# Mutating a nanobody against a Cystobacterineae antibiotic biosynthesis monooxygenase

The nanobody covered a patch of helix, loop and strand on its target, an antibiotic biosynthesis monooxygenase from Cystobacterineae. All structures and effects on binding here came from prediction, so they are plausible guesses and not measurements.

Target sequence: MSDERVEMTAFITAKPGKEVEIKAALNKLVAETVKEPGCILFRILEDLENPGRFVLWEIFQNRDALRVHMEKEHTRDYFSLGLTAGTQVMKLKTV

Starting nanobody: DVQLVESGGGLVQAGGSLRLSCAASGFISPYDILYWGRQAPGKGREWVSDIGLKFGRTYYASSVKGRFTISRDNAKNTLYLQMNNLKPEDTALYYCVKRGYDGYDEYDVWGQGTQVTVSS

Computed backbone of the complex, before any changes:
């Protein structure tokens, strides 16, 4: 199953005071990630009831595509900015 | 493998100061974030302060801002937390954490913690 699509939802919480900056950083991350050949879907949404909390829905062609994404400079730079209080991932499959 | 060992905890009177240290062994990437967390008995874990290694950006929880200072000694591969004007509410197990450049909470590396007790 190493060639199966990898689908997940990331729940992202901005640090207090970083809510504006993290939106800009996430929009940049989306813009670069959708250019990756192995990216099928990469969409960010903000929780309307809890500003500064986001849901990132992502689909990659396979685990290797996800590995490549995690090694990209745009991905590493995003995480190194330290804008999140937490990032929790729910790994998903089609029912 | 990365290992983190905290030290510098102890008993201190309110208004006092302590400096916590976190000695890191193993490779720490420039993209990593190092942080201090704490957990008081019967309470959830609280994010106290962090420092990003690539950009040197710092962050402080509002409960400690202006009283605590995070810093790093690159030569000693050591993270510090200077805690001033300590209050009984600061009593907790303090632990250092390395958040990898992949950013997901499940990949964090945790130290064992050092106890800080602030008496009134």
């Amino acid at each position: 199953m190493s060639d199966e699509r990898v689908e997940m939802t990331a729940f992202i919480t901005a640090k207090p005071g970083k809510e504006v900056e993290i939106k800009a950083a996430l929009n940049k991350l989306v813009a670069e990630t959708v250019k990756e050949p192995g990216c099928i879907l990469f969409r960010i949404l903000e929780d309307l009831e809890n500003p500064g909390r986001f849901v990132l829905w992502e689909i990659f062609q396979n685990r290797d595509a996800l590995r490549v994404h995690m090694e990209k400079e745009h991905t590493r730079d995003y995480f190194s900015l330290g804008l999140t209080a937490g990032t929790q991932v729910m790994k998903l499959k089609t029912v | 493998d990365v290992q983190l060992v905290e030290s510098g905890g102890g008993l201190v009177q309110a208004g006092g100061s302590l400096r916590l240290s976190c000695a890191a062994s193993g490779f720490i990437s420039p993209y990593d974030i190092l942080y201090w967390g704490r957990q008081a008995p019967g309470k959830g874990r609280e994010w106290v302060s962090d420092i990003g290694l690539k950009f040197g950006r710092t962050y402080y929880a509002s409960s400690v801002k202006g009283r605590f200072t995070i810093s790093r000694d690159n030569a000693k591969n050591t993270l510090y937390l200077q805690m001033n004007n300590l209050k009984p509410e600061d009593t907790a197990l303090y632990y250092c954490v390395k958040r990898g450049y992949d950013g997901y909470d499940e990949y964090d590396v945790w130290g064992q913690g050092t106890q800080v007790t602030v008496s009134s």

Numbering runs sequentially along each chain, not by an antibody scheme. Every mutation was in the binder, and each variant was built on and compared with the best design so far.

## Y31->F, F55->L and Y59->T

Y31 in CDR1 lay against target R76, while in CDR2, F55 touched target S80 and L81 and Y59 touched target K15. The variant ranked lower. It could not be placed reliably on the target, and no single mutation could be blamed.

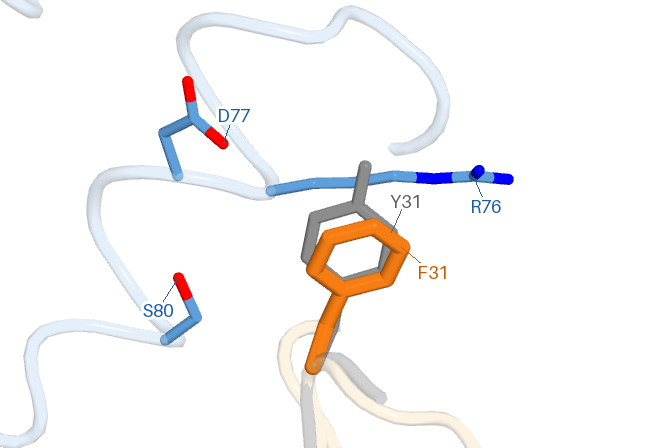
Y31->F laid onto the earlier pose, with the old side chain gray, the new one orange and target R76, D77 and S80 blue. The close-ups each come from a single predicted structure, whose polar contacts are dashed; the text counts only contacts that most of the models share.

## Y101->W, D102->E and D105->S

In CDR3, Y101 touched target R76, D102 grazed target M70 and F79, and D105 lay along target G86, T87 and Q88, hydrogen bonding to the last two. Together these mutations were predicted to weaken binding. No dependable complex emerged to separate their effects.

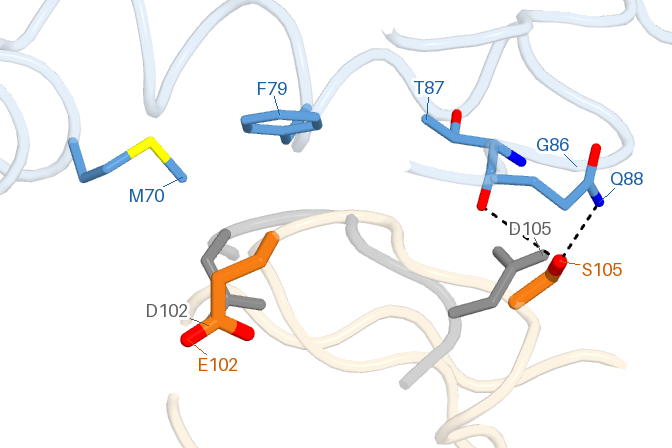
D105->S and D102->E with target M70, F79, G86, T87 and Q88.

## K54->Y

K54 in CDR2 formed a salt bridge with target D77 and rested against target S80. Tyrosine was expected to hurt. The binder's position became uncertain, perhaps because a neutral ring could not replace the charge pair.

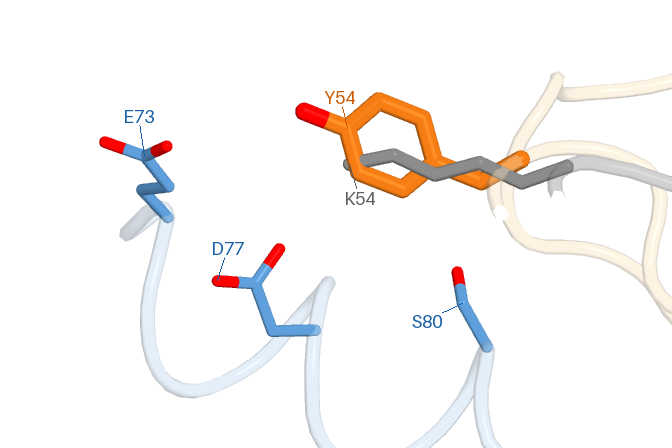
K54->Y beside target E73, D77 and S80.

## K54->E

This mutation reversed the charge of the same lysine, the partner of target D77. The variant was predicted to bind more weakly and had no clear placement. Repulsion between two carboxylates was a plausible cause.

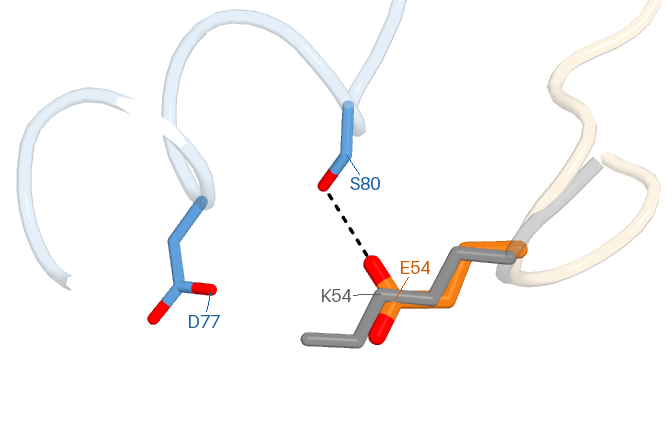
K54->E beside target D77 and S80.

## D105->E

Glutamate added one methylene to D105, which hydrogen bonded to target Q88 and the backbone of target T87. The variant ranked far higher and became the best design so far.

E105 gave up those bonds and leaned on target V89. Elsewhere, binder K54 gained a salt bridge with target E73, and binder R57 and Y101 reached target L81 and F79, respectively. Binder F55 lost target S80, and binder Y104 lost target T87 and V89. The benefit may therefore have come from the whole interface settling differently once the aspartate was gone.

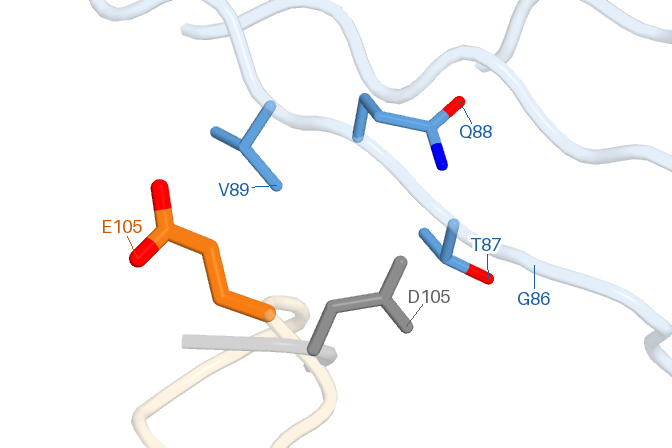
D105->E along target G86, T87, Q88 and V89.

## Y31->R, Y101->R and Y104->F

Y31 now touched target R76 and S80, and Y101 touched target F79. Y104 in CDR3 sat among target F42, L56, E58, H69, M70 and F79, hydrogen bonding to the histidine. Replacing all three tyrosines was predicted to weaken binding greatly. No reliable pose remained. New positive charge near target R76 or the missing hydroxyl at binder position 104 could each have contributed.

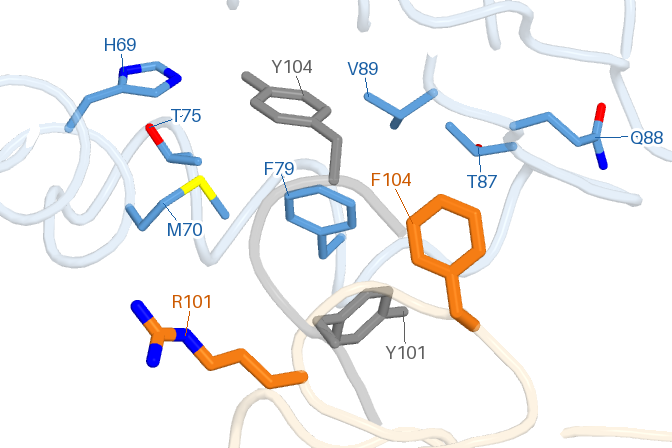
Y104->F and Y101->R laid onto the earlier pose, near target H69, M70 and F79.

## Y59->E

Y59 lay against K15 in a target loop. With glutamate there, the design ranked lower. E59 formed a salt bridge with target K18, and binder E105 gained contacts with target Q88 and the V89 backbone, but binder F55 lost target L81. The new charge pair apparently did not repay the lost aromatic packing.

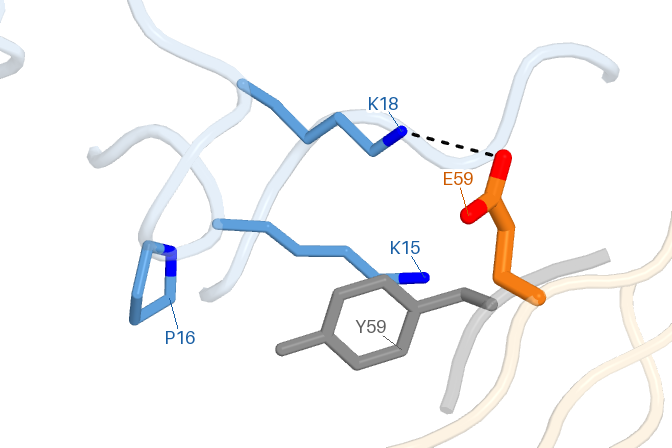
Y59->E with target K15, P16 and K18.

## F55->G

Glycine removed the ring that F55 laid across target D77 and L81. This was expected to hurt badly, and the binder no longer docked convincingly. Lost nonpolar contact and a more flexible CDR2 were both possible reasons.

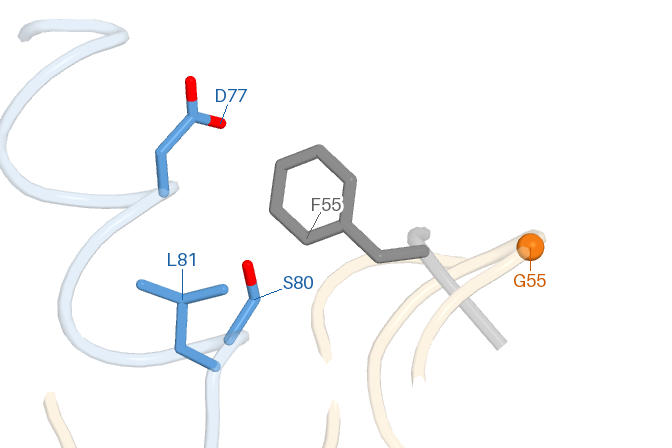
F55->G laid onto the earlier pose, with target D77, S80 and L81.

## E106->V

E106 in CDR3 lay against target G86 and T87 and hydrogen bonded to target T84 and T87, including the latter's backbone. The valine variant was predicted to bind much more weakly. V106 made no lasting contact, binder Y104 shifted among its neighbours, and binder I33 and Y59 lost target G82 and K15, respectively. Valine's side chain cannot hydrogen bond, which probably loosened the hold on this strand.

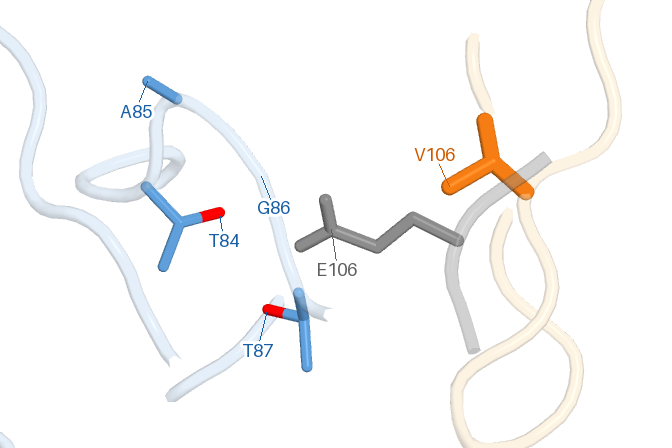
E106->V along target T84, A85, G86 and T87.

## Y104->M

Y104 occupied the largely nonpolar pocket around target F42, L56, M70 and F79 and bonded to target H69. Methionine ranked far lower, with no trustworthy pose. Hydrophobicity alone seemed insufficient without the flat ring and its hydroxyl.

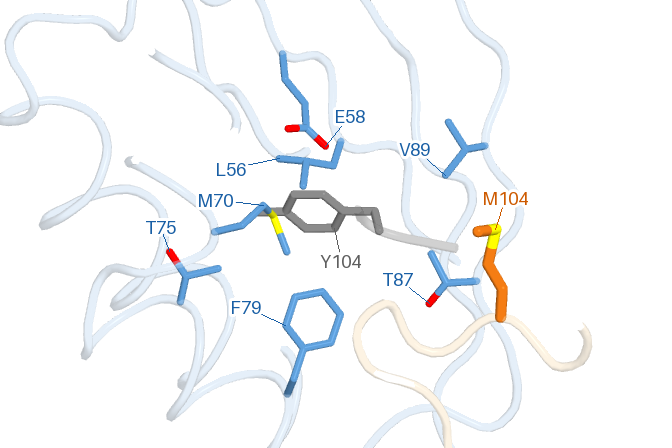
Y104->M laid onto the earlier pose, among target L56, E58, M70 and F79.

## K54->L

By now K54 bridged both E73 and D77 on the target helix. Leucine was predicted to weaken binding sharply. It touched only target S80. Aromatic, acidic and aliphatic replacements had all ranked lower, suggesting that the positive charge was what mattered.

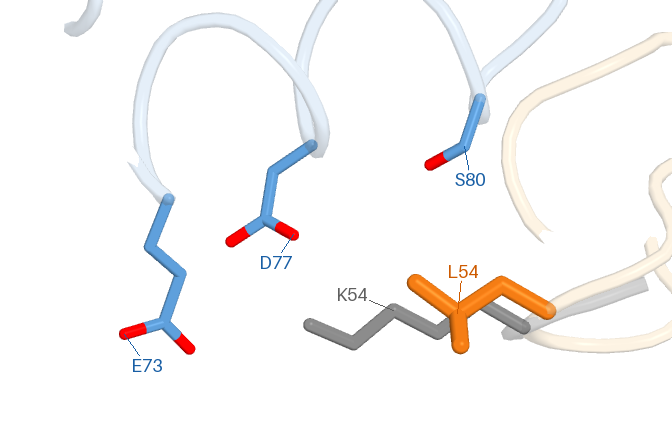
K54->L beside target E73, D77 and S80.

## G52->T

G52 in CDR2 only brushed target S80. The threonine variant was predicted to bind more tightly and was carried forward.

T52 pressed against target S80 and hydrogen bonded to its backbone. Binder K54 and F55 also reached that serine, and binder Y59 bonded to the backbone of target L81. In exchange, binder Y31 and I33 lost target S80, and I33 also lost target G82. A small polar side chain probably filled a gap and seated CDR2 more closely.

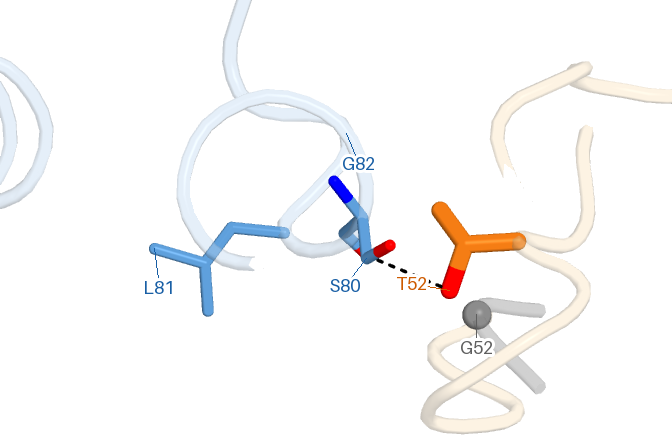
G52->T with target S80, L81 and G82.

## P30->D, R57->Y and E105->A

P30 in CDR1 scarcely reached target S80. R57 in CDR2 paired with target E21 and touched target L81, bonding to its backbone, but sat near the like charge of target K18. E105 touched target V89 and by now paired with target K91. The combination ranked higher, and all three mutations were kept.

D30 formed a salt bridge with target R76, Y57 lay on target L81, A105 still touched target V89, and binder Y104 added target L29. The new charge pair and relief of repulsion may have outweighed the lost bonds, although no mutation was tested alone.

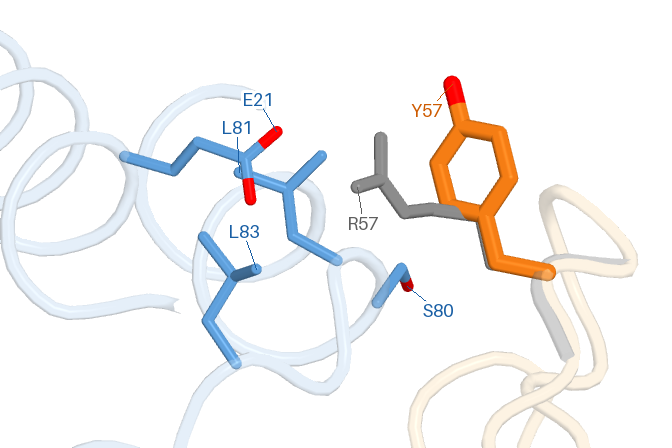
R57->Y near target E21, S80, L81 and L83.

## Y104->S

Serine kept a hydroxyl but removed the ring of Y104, whose pocket now included target L29. The variant was predicted to bind far more weakly and could not be positioned with confidence. Serine was presumably too short to fill the pocket or reach target H69.

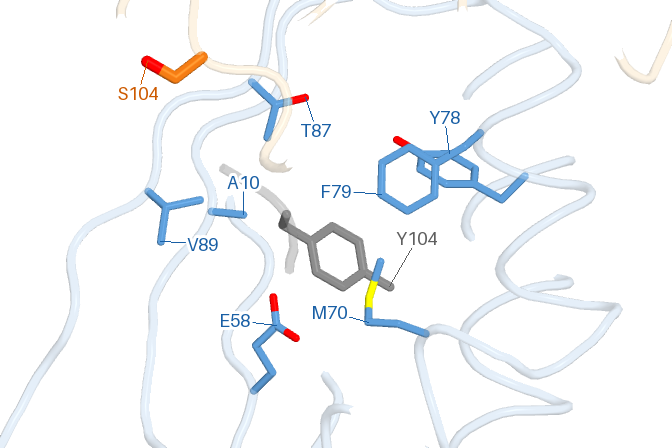
Y104->S laid onto the earlier pose, among target A10, E58, M70, Y78 and F79.

## Y31->V

Y31 rested on target R76 and F79. Valine ranked about the same, so the tyrosine stayed. V31 still touched target R76, although binder K54 lost its bridge to target E73. A smaller side chain apparently sufficed here, and that particular bridge seemed dispensable.

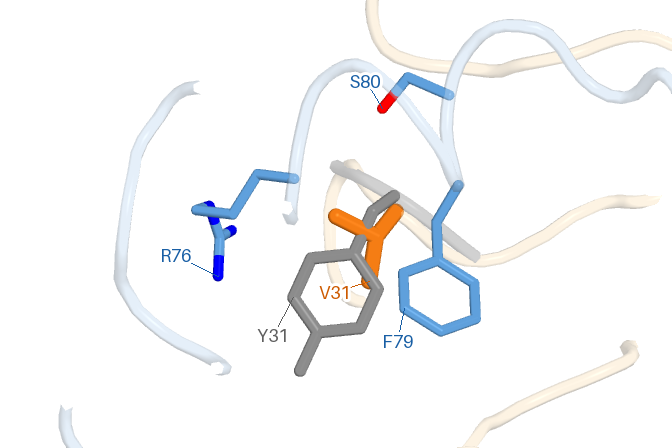
Y31->V with target R76, F79 and S80.

## F55->H

F55 covered target D77, S80 and L81. Histidine was expected to hurt considerably. H55 kept only target S80, while binder T52 lost its hold on that serine and binder K54 lost target E73. Together with the glycine result, this suggested that the site needed a large nonpolar group against target L81.

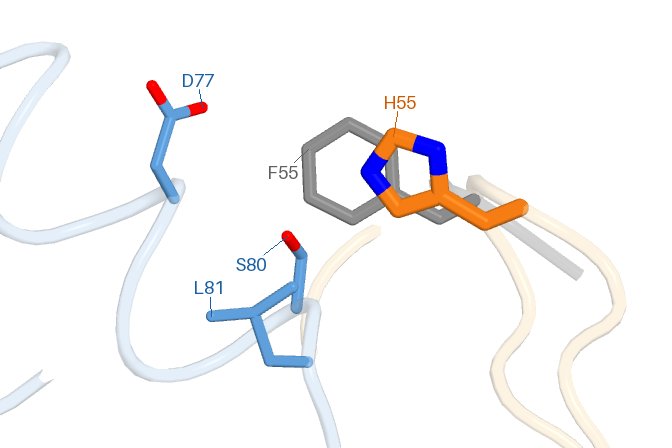
F55->H beside target D77, S80 and L81.

## D30->R, T58->I and A105->E

D30 paired with target R76, T58 in CDR2 had no consistent contact, and A105 touched target V89. This variant ranked far lower.

Neither R30 nor I58 engaged the target steadily, while E105 kept target V89. Binder Y31 lost target F79, and binder T52 and Y59 lost their hydrogen bonds to the target backbone. Charge reversal beside target R76 was a likely contributor, but the three mutations were not separated.

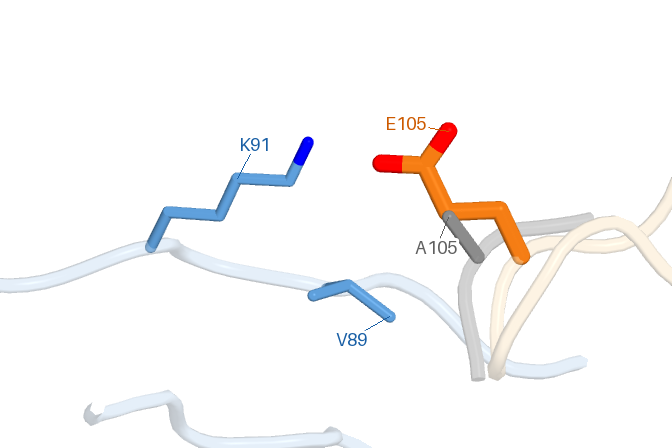
A105->E near target V89 and K91.

## The best design and what the predictions favored

The best design overall came from the P30->D, R57->Y and E105->A variant. It ranked far above the start, differed from it by P30->D, G52->T, R57->Y and D105->A, and had a confidently predicted interface.

Final nanobody: DVQLVESGGGLVQAGGSLRLSCAASGFISDYDILYWGRQAPGKGREWVSDITLKFGYTYYASSVKGRFTISRDNAKNTLYLQMNNLKPEDTALYYCVKRGYDGYAEYDVWGQGTQVTVSS

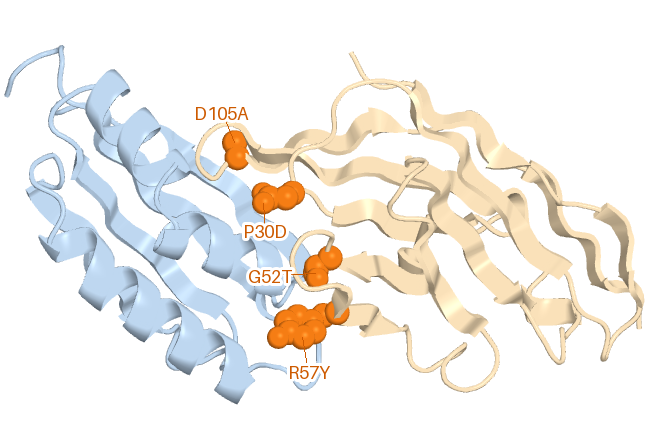
The final complex, with the target pale blue, the binder pale orange and side chains that differ from the start as orange spheres.

In the binder's CDR3, the predictions favored tyrosine at 104, filling the pocket by target H69 and F79, and glutamate at 106, bonding to the target strand at T87. Position 105 did better with glutamate than aspartate, and also accommodated alanine.

In CDR2, they favored a small hydrogen-bonding threonine at 52 against target S80, a positive charge at 54 facing target D77, phenylalanine at 55 over target L81, and tyrosine at 59 beside target K15. Binder framework residues W47 and D50 also met that lysine but were never varied. Binder D30 and Y57 were supported only as part of a combination, and position 31 tolerated valine.

The predicted changes to avoid were removing the charge at binder position 54, putting smaller or more polar residues at 55, losing the ring at 59 or 104, and making 106 nonpolar.